User: The target is a methyltransferase C-terminal domain-containing protein from Alphaproteobacteria, possibly just one domain of it. Where does the 84-residue minibinder sit?

Target: PRQKVAGYGAAAKGNTFLNYCGVGSELVYAVADRSPHKQNTLLPGSRIPVISPEAMLASKPDYLLILPWNLKDEIVADMAELRSWGGQFVTAIPKLQIF

Starting binder: GVSEETQEERENRFLNAYYRAEDEGASPKDAFDAGLEELGMSAQAFLVWMAADEEDDEVSEELVEEVQGHFDFDDFYDAIRELV

Here is the predicted structure of the unmutated complex.
Amino acid sequence: PRQKVAGYGAAAKGNTFLNYCGVGSELVYAVADRSPHKQNTLLPGSRIPVISPEAMLASKPDYLLILPWNLKDEIVADMAELRSWGGQFVTAIPKLQIF
Amino acid sequence: GVSEETQEERENRFLNAYYRAEDEGASPKDAFDAGLEELGMSAQAFLVWMAADEEDDEVSEELVEEVQGHFDFDDFYDAIRELV
Repeated sequence: PRQKVAGYGAAAKGNTFLNYCGVGSELVYAVADRSPHKQNTLLPGSRIPVISPEAMLASKPDYLLILPWNLKDEIVADMAELRSWGGQFVTAIPKLQIF
Repeated sequence: GVSEETQEERENRFLNAYYRAEDEGASPKDAFDAGLEELGMSAQAFLVWMAADEEDDEVSEELVEEVQGHFDFDDFYDAIRELV
């Protein structure tokens, strides 16, 4: 069965990176962001839906791609429930890591 | 000291150049390159800058070098696709 890949972080800079790489909604089904004004919108270009972290956890992603990698420890702590169904975190920078 | 530009102002310059190019019909890659050109920034420096918080404005040259040694934009799409 197909694995579910979600993202964390709806910052505009991160979105331009996704657009540059051609990563759209067919690969990343949603991104989580705590900012209420960003939630329930679509990222420009890729049109990936932005949802709350709580809604993201409810969807049970298999992988959570953390775009703001400097906040890795904070996001892992915030999204720790991911591990209860065997989900894994992904950081891409400086090097692709799954953990 | 001399204050040249806030991080918000710098981000806005990048995004304005990006979206202006897009409006003119540029591909996402060409629009991204236009944004980099506006800031005089390498793509690798952008990746480090993308993650930097507001309290730490400087782009670490050590991290830029590490990104150059390990990260390949062309491989990222395929890496994500293989997870799915």

Reply: It covers the target's helical stretch from A12 to C21, nearby hydrophobic residues such as L27 and L65, and the loops around W69 and P94. Every structure and binding outcome here is computed, not measured. Swaps are always in the binder, and each variant is compared with the reference, the best design so far.

User: How's binding affected by H70E/V84A?

Reply: Negatively, in the prediction. Binder position 70, in helix 4, shifts from target K95 to P94. At the binder's tail, alanine only grazes target R2, V5 and L27, where valine nestles, and the backbone hydrogen bond to target Q3 goes. Either swap could be responsible.

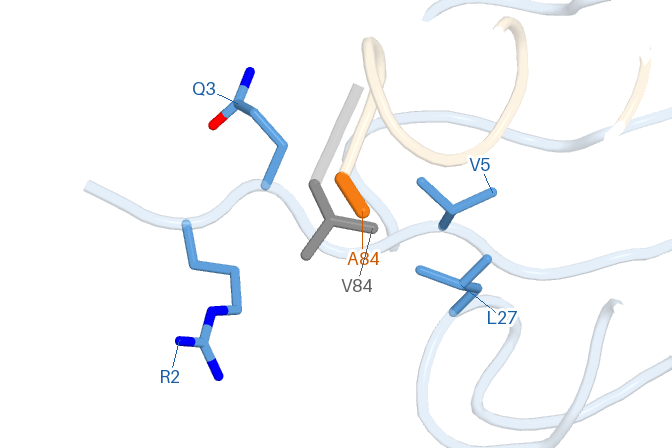
V84A beside target R2, Q3, V5 and L27, with the old side chain gray, the new one orange and target residues blue. These views use one predicted model apiece and draw its polar contacts as dashes; the discussion ignores those that don't recur across predictions.

User: Does M50E/F73L improve on the reference?

Reply: No, predicted binding declines sharply. Binder M50, in helix 3, lies against target K13, G14 and F17, while glutamate keeps only K13. In helix 5, leucine at 73 loses target Y20. A charge near hydrophobic surface and a missing ring may both hurt.

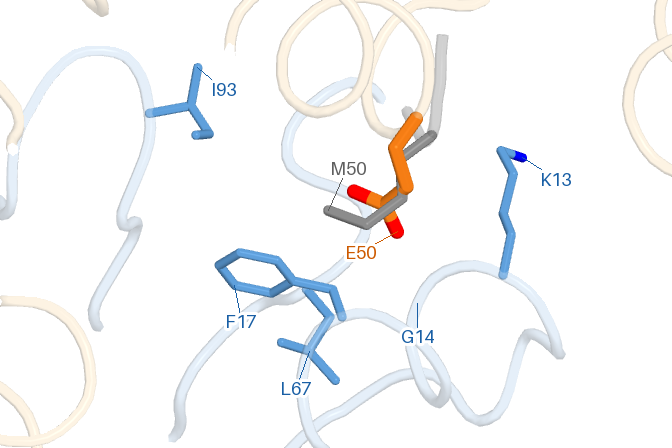
M50E with target K13, G14 and F17.

User: Does H70E/F73V tend to improve or spoil binding?

Reply: It is predicted to spoil it badly. Valine at 73 touches target Y20 and C21 but gives up F17. H70E does less harm when paired with V84A, which suggests that the binder's F73 ring matters.

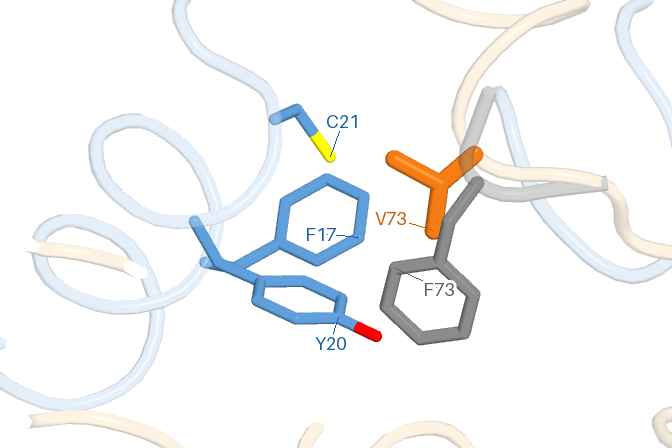
F73V with target F17, Y20 and C21.

User: How's binding affected by L15I/Y19A?

Reply: It is predicted to weaken. In binder helix 1, isoleucine keeps leucine's contact with target A12, while alanine loses tyrosine's light touch on target N15 and P44. Binder E11 even gains a salt bridge to target K13, so the contacts don't explain the decline.

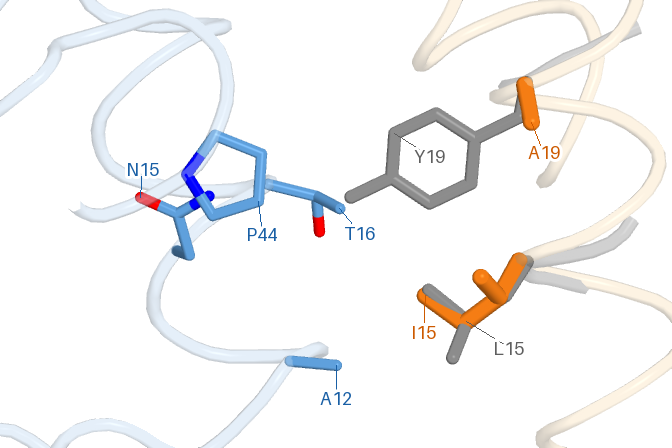
L15I/Y19A near target A12, N15 and P44.

User: Does F14V/F76W bind better than the reference?

Reply: No, it is predicted to be far worse. In the reference, binder F14 rests on target T16, and binder F76 sits among target F17, C21, V23, L65 and A92. Tryptophan may overfill that pocket, but the variant cannot be placed reliably, so its contacts are unknown.

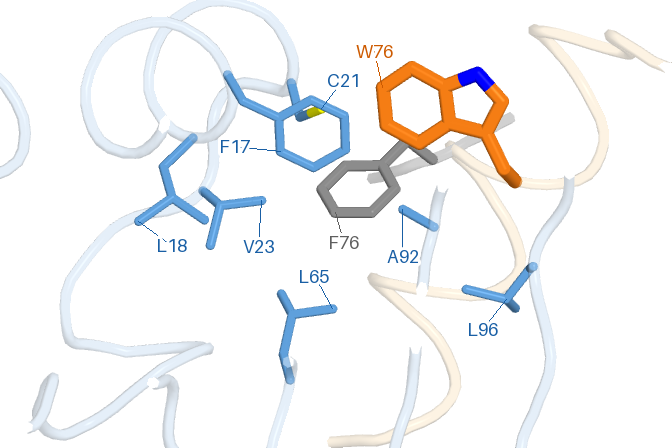
F76W among target F17, C21, V23, L65 and A92.

User: Does K29F/H70T help or hurt?

Reply: It hurts predicted binding. Phenylalanine at 29, in helix 2, meets target Y20 as lysine does. Threonine at 70 keeps target K95 and adds a hydrogen bond to the target's P94 backbone. These contacts offer no clear cause.

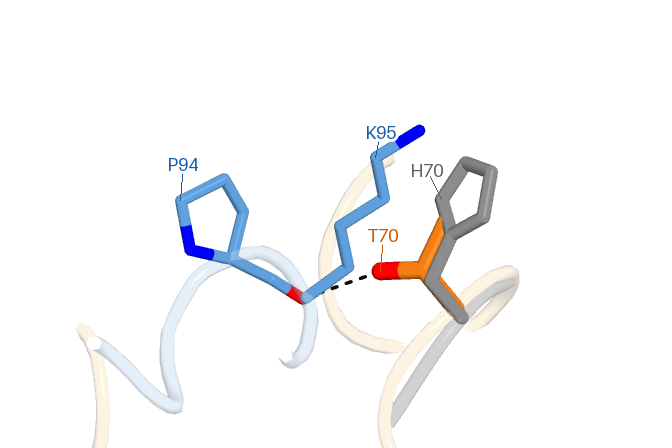
H70T beside target P94 and K95.

User: What does Y18E/F76E do to binding?

Reply: It greatly weakens it in the prediction, leaving no dependable binding arrangement. In the reference, binder Y18 leans on target T16 and hydrogen-bonds to target N19, while binder F76 fills the hydrophobic pocket. Burying a charge there is probably costly, though both rings disappear together.

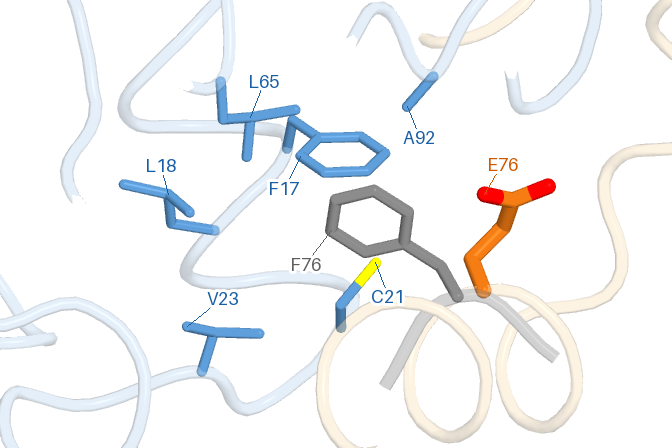
F76E among target F17, C21, V23 and L65.

User: Is V48Y/V84W an improvement?

Reply: No, computed binding falls steeply. Binder V48 brushes target W69, whereas tyrosine finds no lasting partner. Tryptophan at 84 keeps target R2, Q3 and L27 but loses V5, and contacts elsewhere with target K13, P94 and K95 thin out. The added bulk may shift the binder.

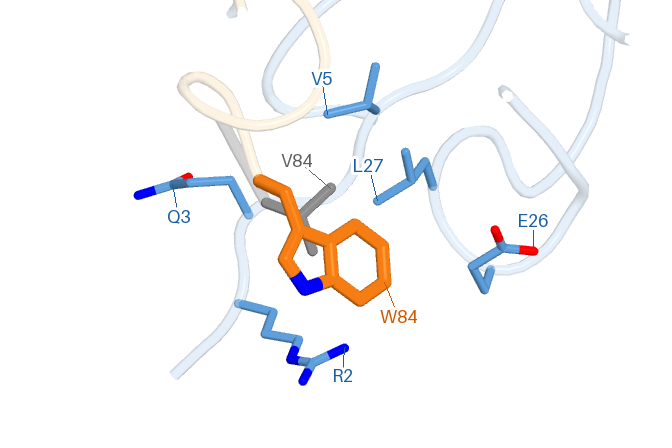
V84W near target R2, Q3, V5 and L27.

User: Does K29R/L63Q improve or spoil binding?

Reply: Neither, it seems from the prediction, so the reference stays. Arginine keeps the contact with target Y20 and adds a hydrogen bond to its backbone. Glutamine at 63, in helix 4, largely loses leucine's contact with target W69. The effects may cancel, or both may be small.

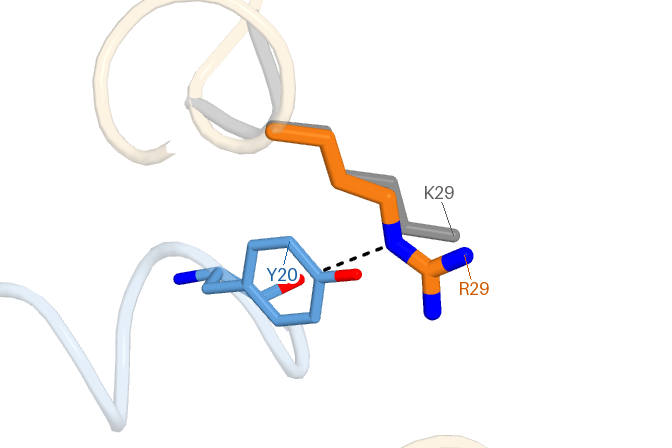
K29R beside target Y20.

User: How's binding affected by F32Y/L63S?

Reply: Very negatively, as modelled. Tyrosine at 32 still meets target T16 and Y20, but serine at 63 loses target W69, and backbone hydrogen bonds to target W69 and N70 vanish. The extra hydroxyl may fit poorly, or the short serine may loosen the hold on that loop.

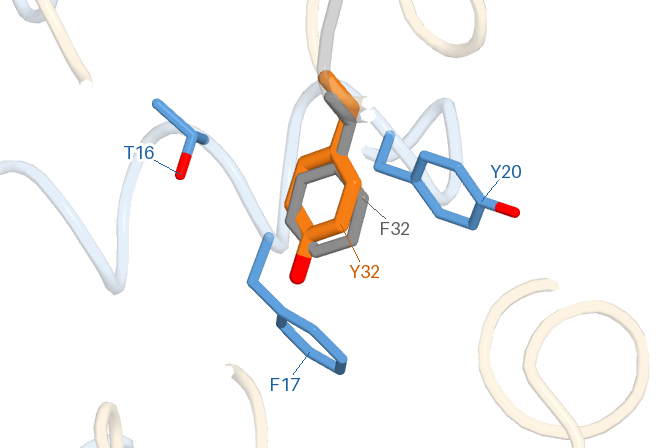
F32Y with target T16, F17 and Y20.

User: Does A51G/L63Q bind better than the reference?

Reply: Yes, predicted binding improves, and this becomes the reference. Glycine, in helix 3, sheds alanine's packing against target W69 and N70 but bonds to N70 backbone to backbone. Binder Q63 just grazes target N70, and binder D53 now reaches target L71. Glycine may let the chain settle against this loop, though it is never tried alone.

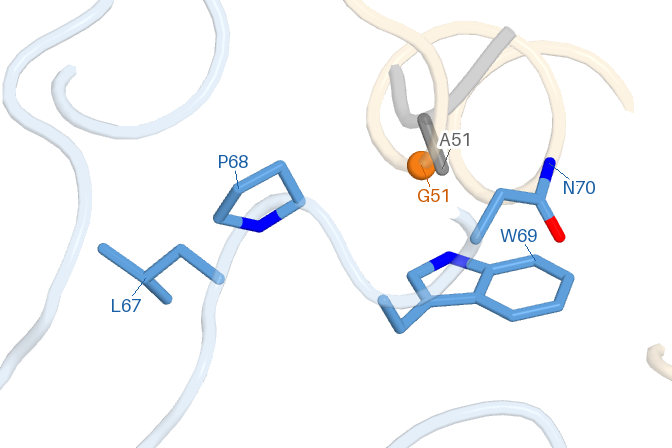
A51G beside target L67, P68, W69 and N70.

User: Does F46L/V84L tend to help or harm?

Reply: It is predicted to do great harm. In the reference, binder F46 lies along target K13, and binder V84 meets target V5 and L27. Both replacements stay hydrophobic, so shape may matter, but there is no trustworthy placement to show how.

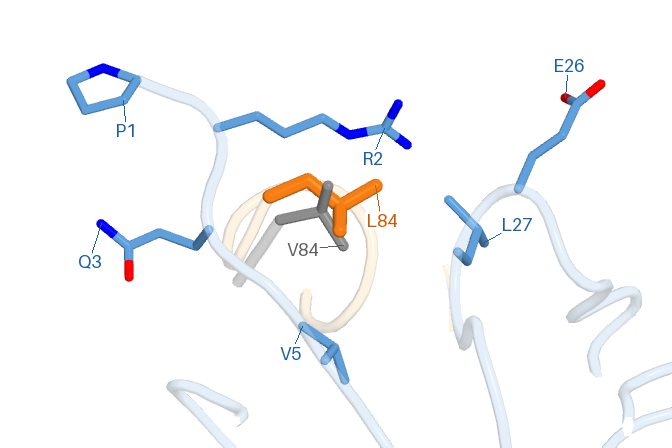
V84L near target Q3, V5 and L27.

User: How does binding respond to Y18N/G51L?

Reply: With a large predicted drop. Asparagine at 18 hardly reaches target T16 and loses tyrosine's hydrogen bond to target N19. Leucine at 51 gains target L67, W69 and I93, but the backbone bonds to target W69 and N70 go. Extra packing apparently fails to compensate.

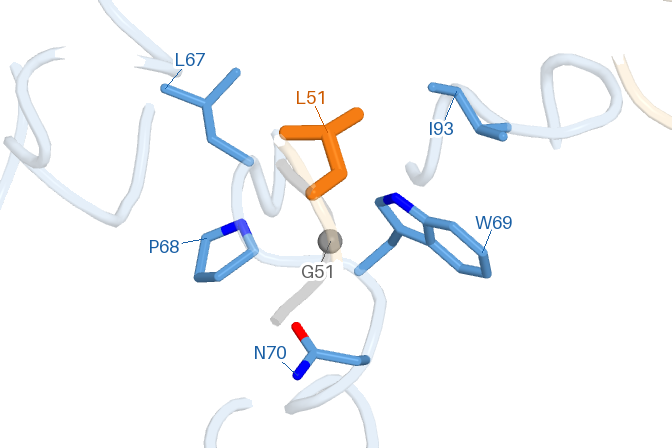
G51L with target L67, W69, N70 and I93.

User: Does G51E/F71Y improve on the reference?

Reply: No, modelled binding is much poorer. Glutamate hydrogen-bonds to target W69, but binder L47 loses its backbone bond there. At binder loop position 71, tyrosine touches target I93 and P94 but abandons F17 and A92, perhaps because its hydroxyl suits that hydrophobic patch poorly.

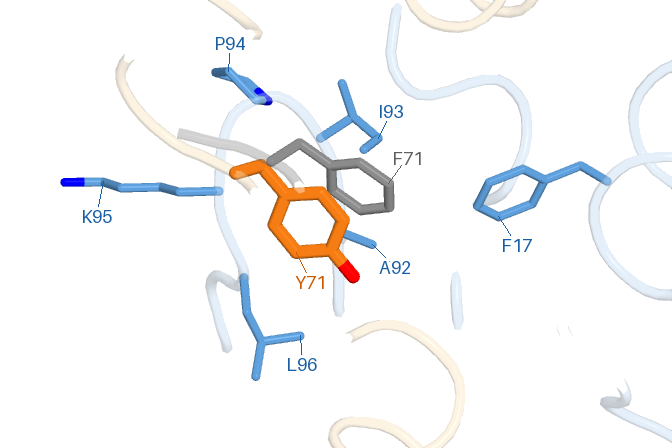
F71Y among target F17, A92, I93 and P94.

User: Does K29R/F73V improve or spoil binding?

Reply: It is expected to spoil it. Arginine again bonds to the target's Y20 backbone, while valine again trades target F17 for C21, and binder F71 loses target A92. Every variant replacing F73 fares worse, making valine the likelier cause.

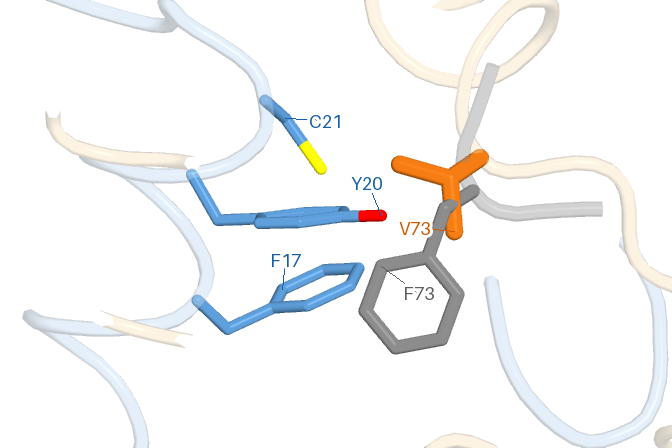
F73V beside target F17, Y20 and C21.

User: How's binding affected by K29R/V84A?

Reply: Positively, in the prediction, and this becomes the reference. Arginine adds its bond to the target's Y20 backbone. Alanine keeps target L27 but releases Q3 and V5, while binder F73 gains target C21 and binder L83 gains target I98. Both swaps also appear in poorer variants, so their value seems to depend on context.

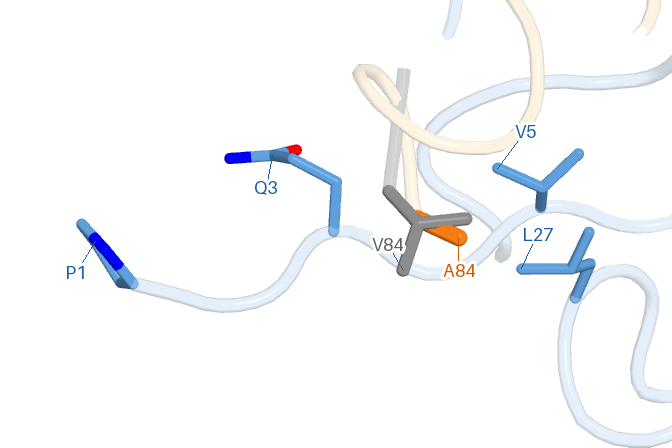
V84A near target Q3, V5 and L27.

User: Which design is best overall?

Reply: The one carrying K29R/A51G/L63Q/V84A. It is predicted to bind better than the start, with a confidently modelled interface.

Final binder: GVSEETQEERENRFLNAYYRAEDEGASPRDAFDAGLEELGMSAQAFLVWMGADEEDDEVSEEQVEEVQGHFDFDDFYDAIRELA

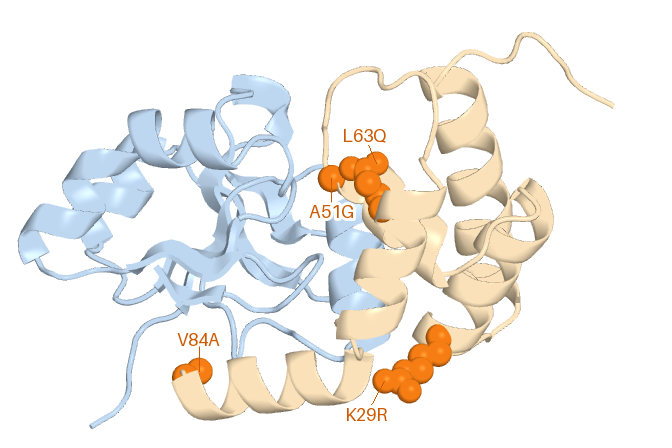
The final complex, with the target pale blue, the binder pale orange and the side chains at K29R/A51G/L63Q/V84A as orange spheres.

User: What does this target want from a binder?

Reply: The predictions favor a hydrophobic center, with binder L47, M50, F71, F73 and F76 around target F17, flanked by aromatic binder F14, Y18, F32 and F46 along the target's helix. At the edges, they favor arginine at 29 to reach the target's Y20 backbone, glycine at 51 against the target's N70 loop alongside glutamine at 63, and a small side chain at 84.

They disfavor charges at binder 50 and 76, smaller side chains at 73, extra bulk at 51, 76 or 84, and losing binder L47's backbone bond to target W69. Because the swaps come in pairs, each single-position preference remains an inference.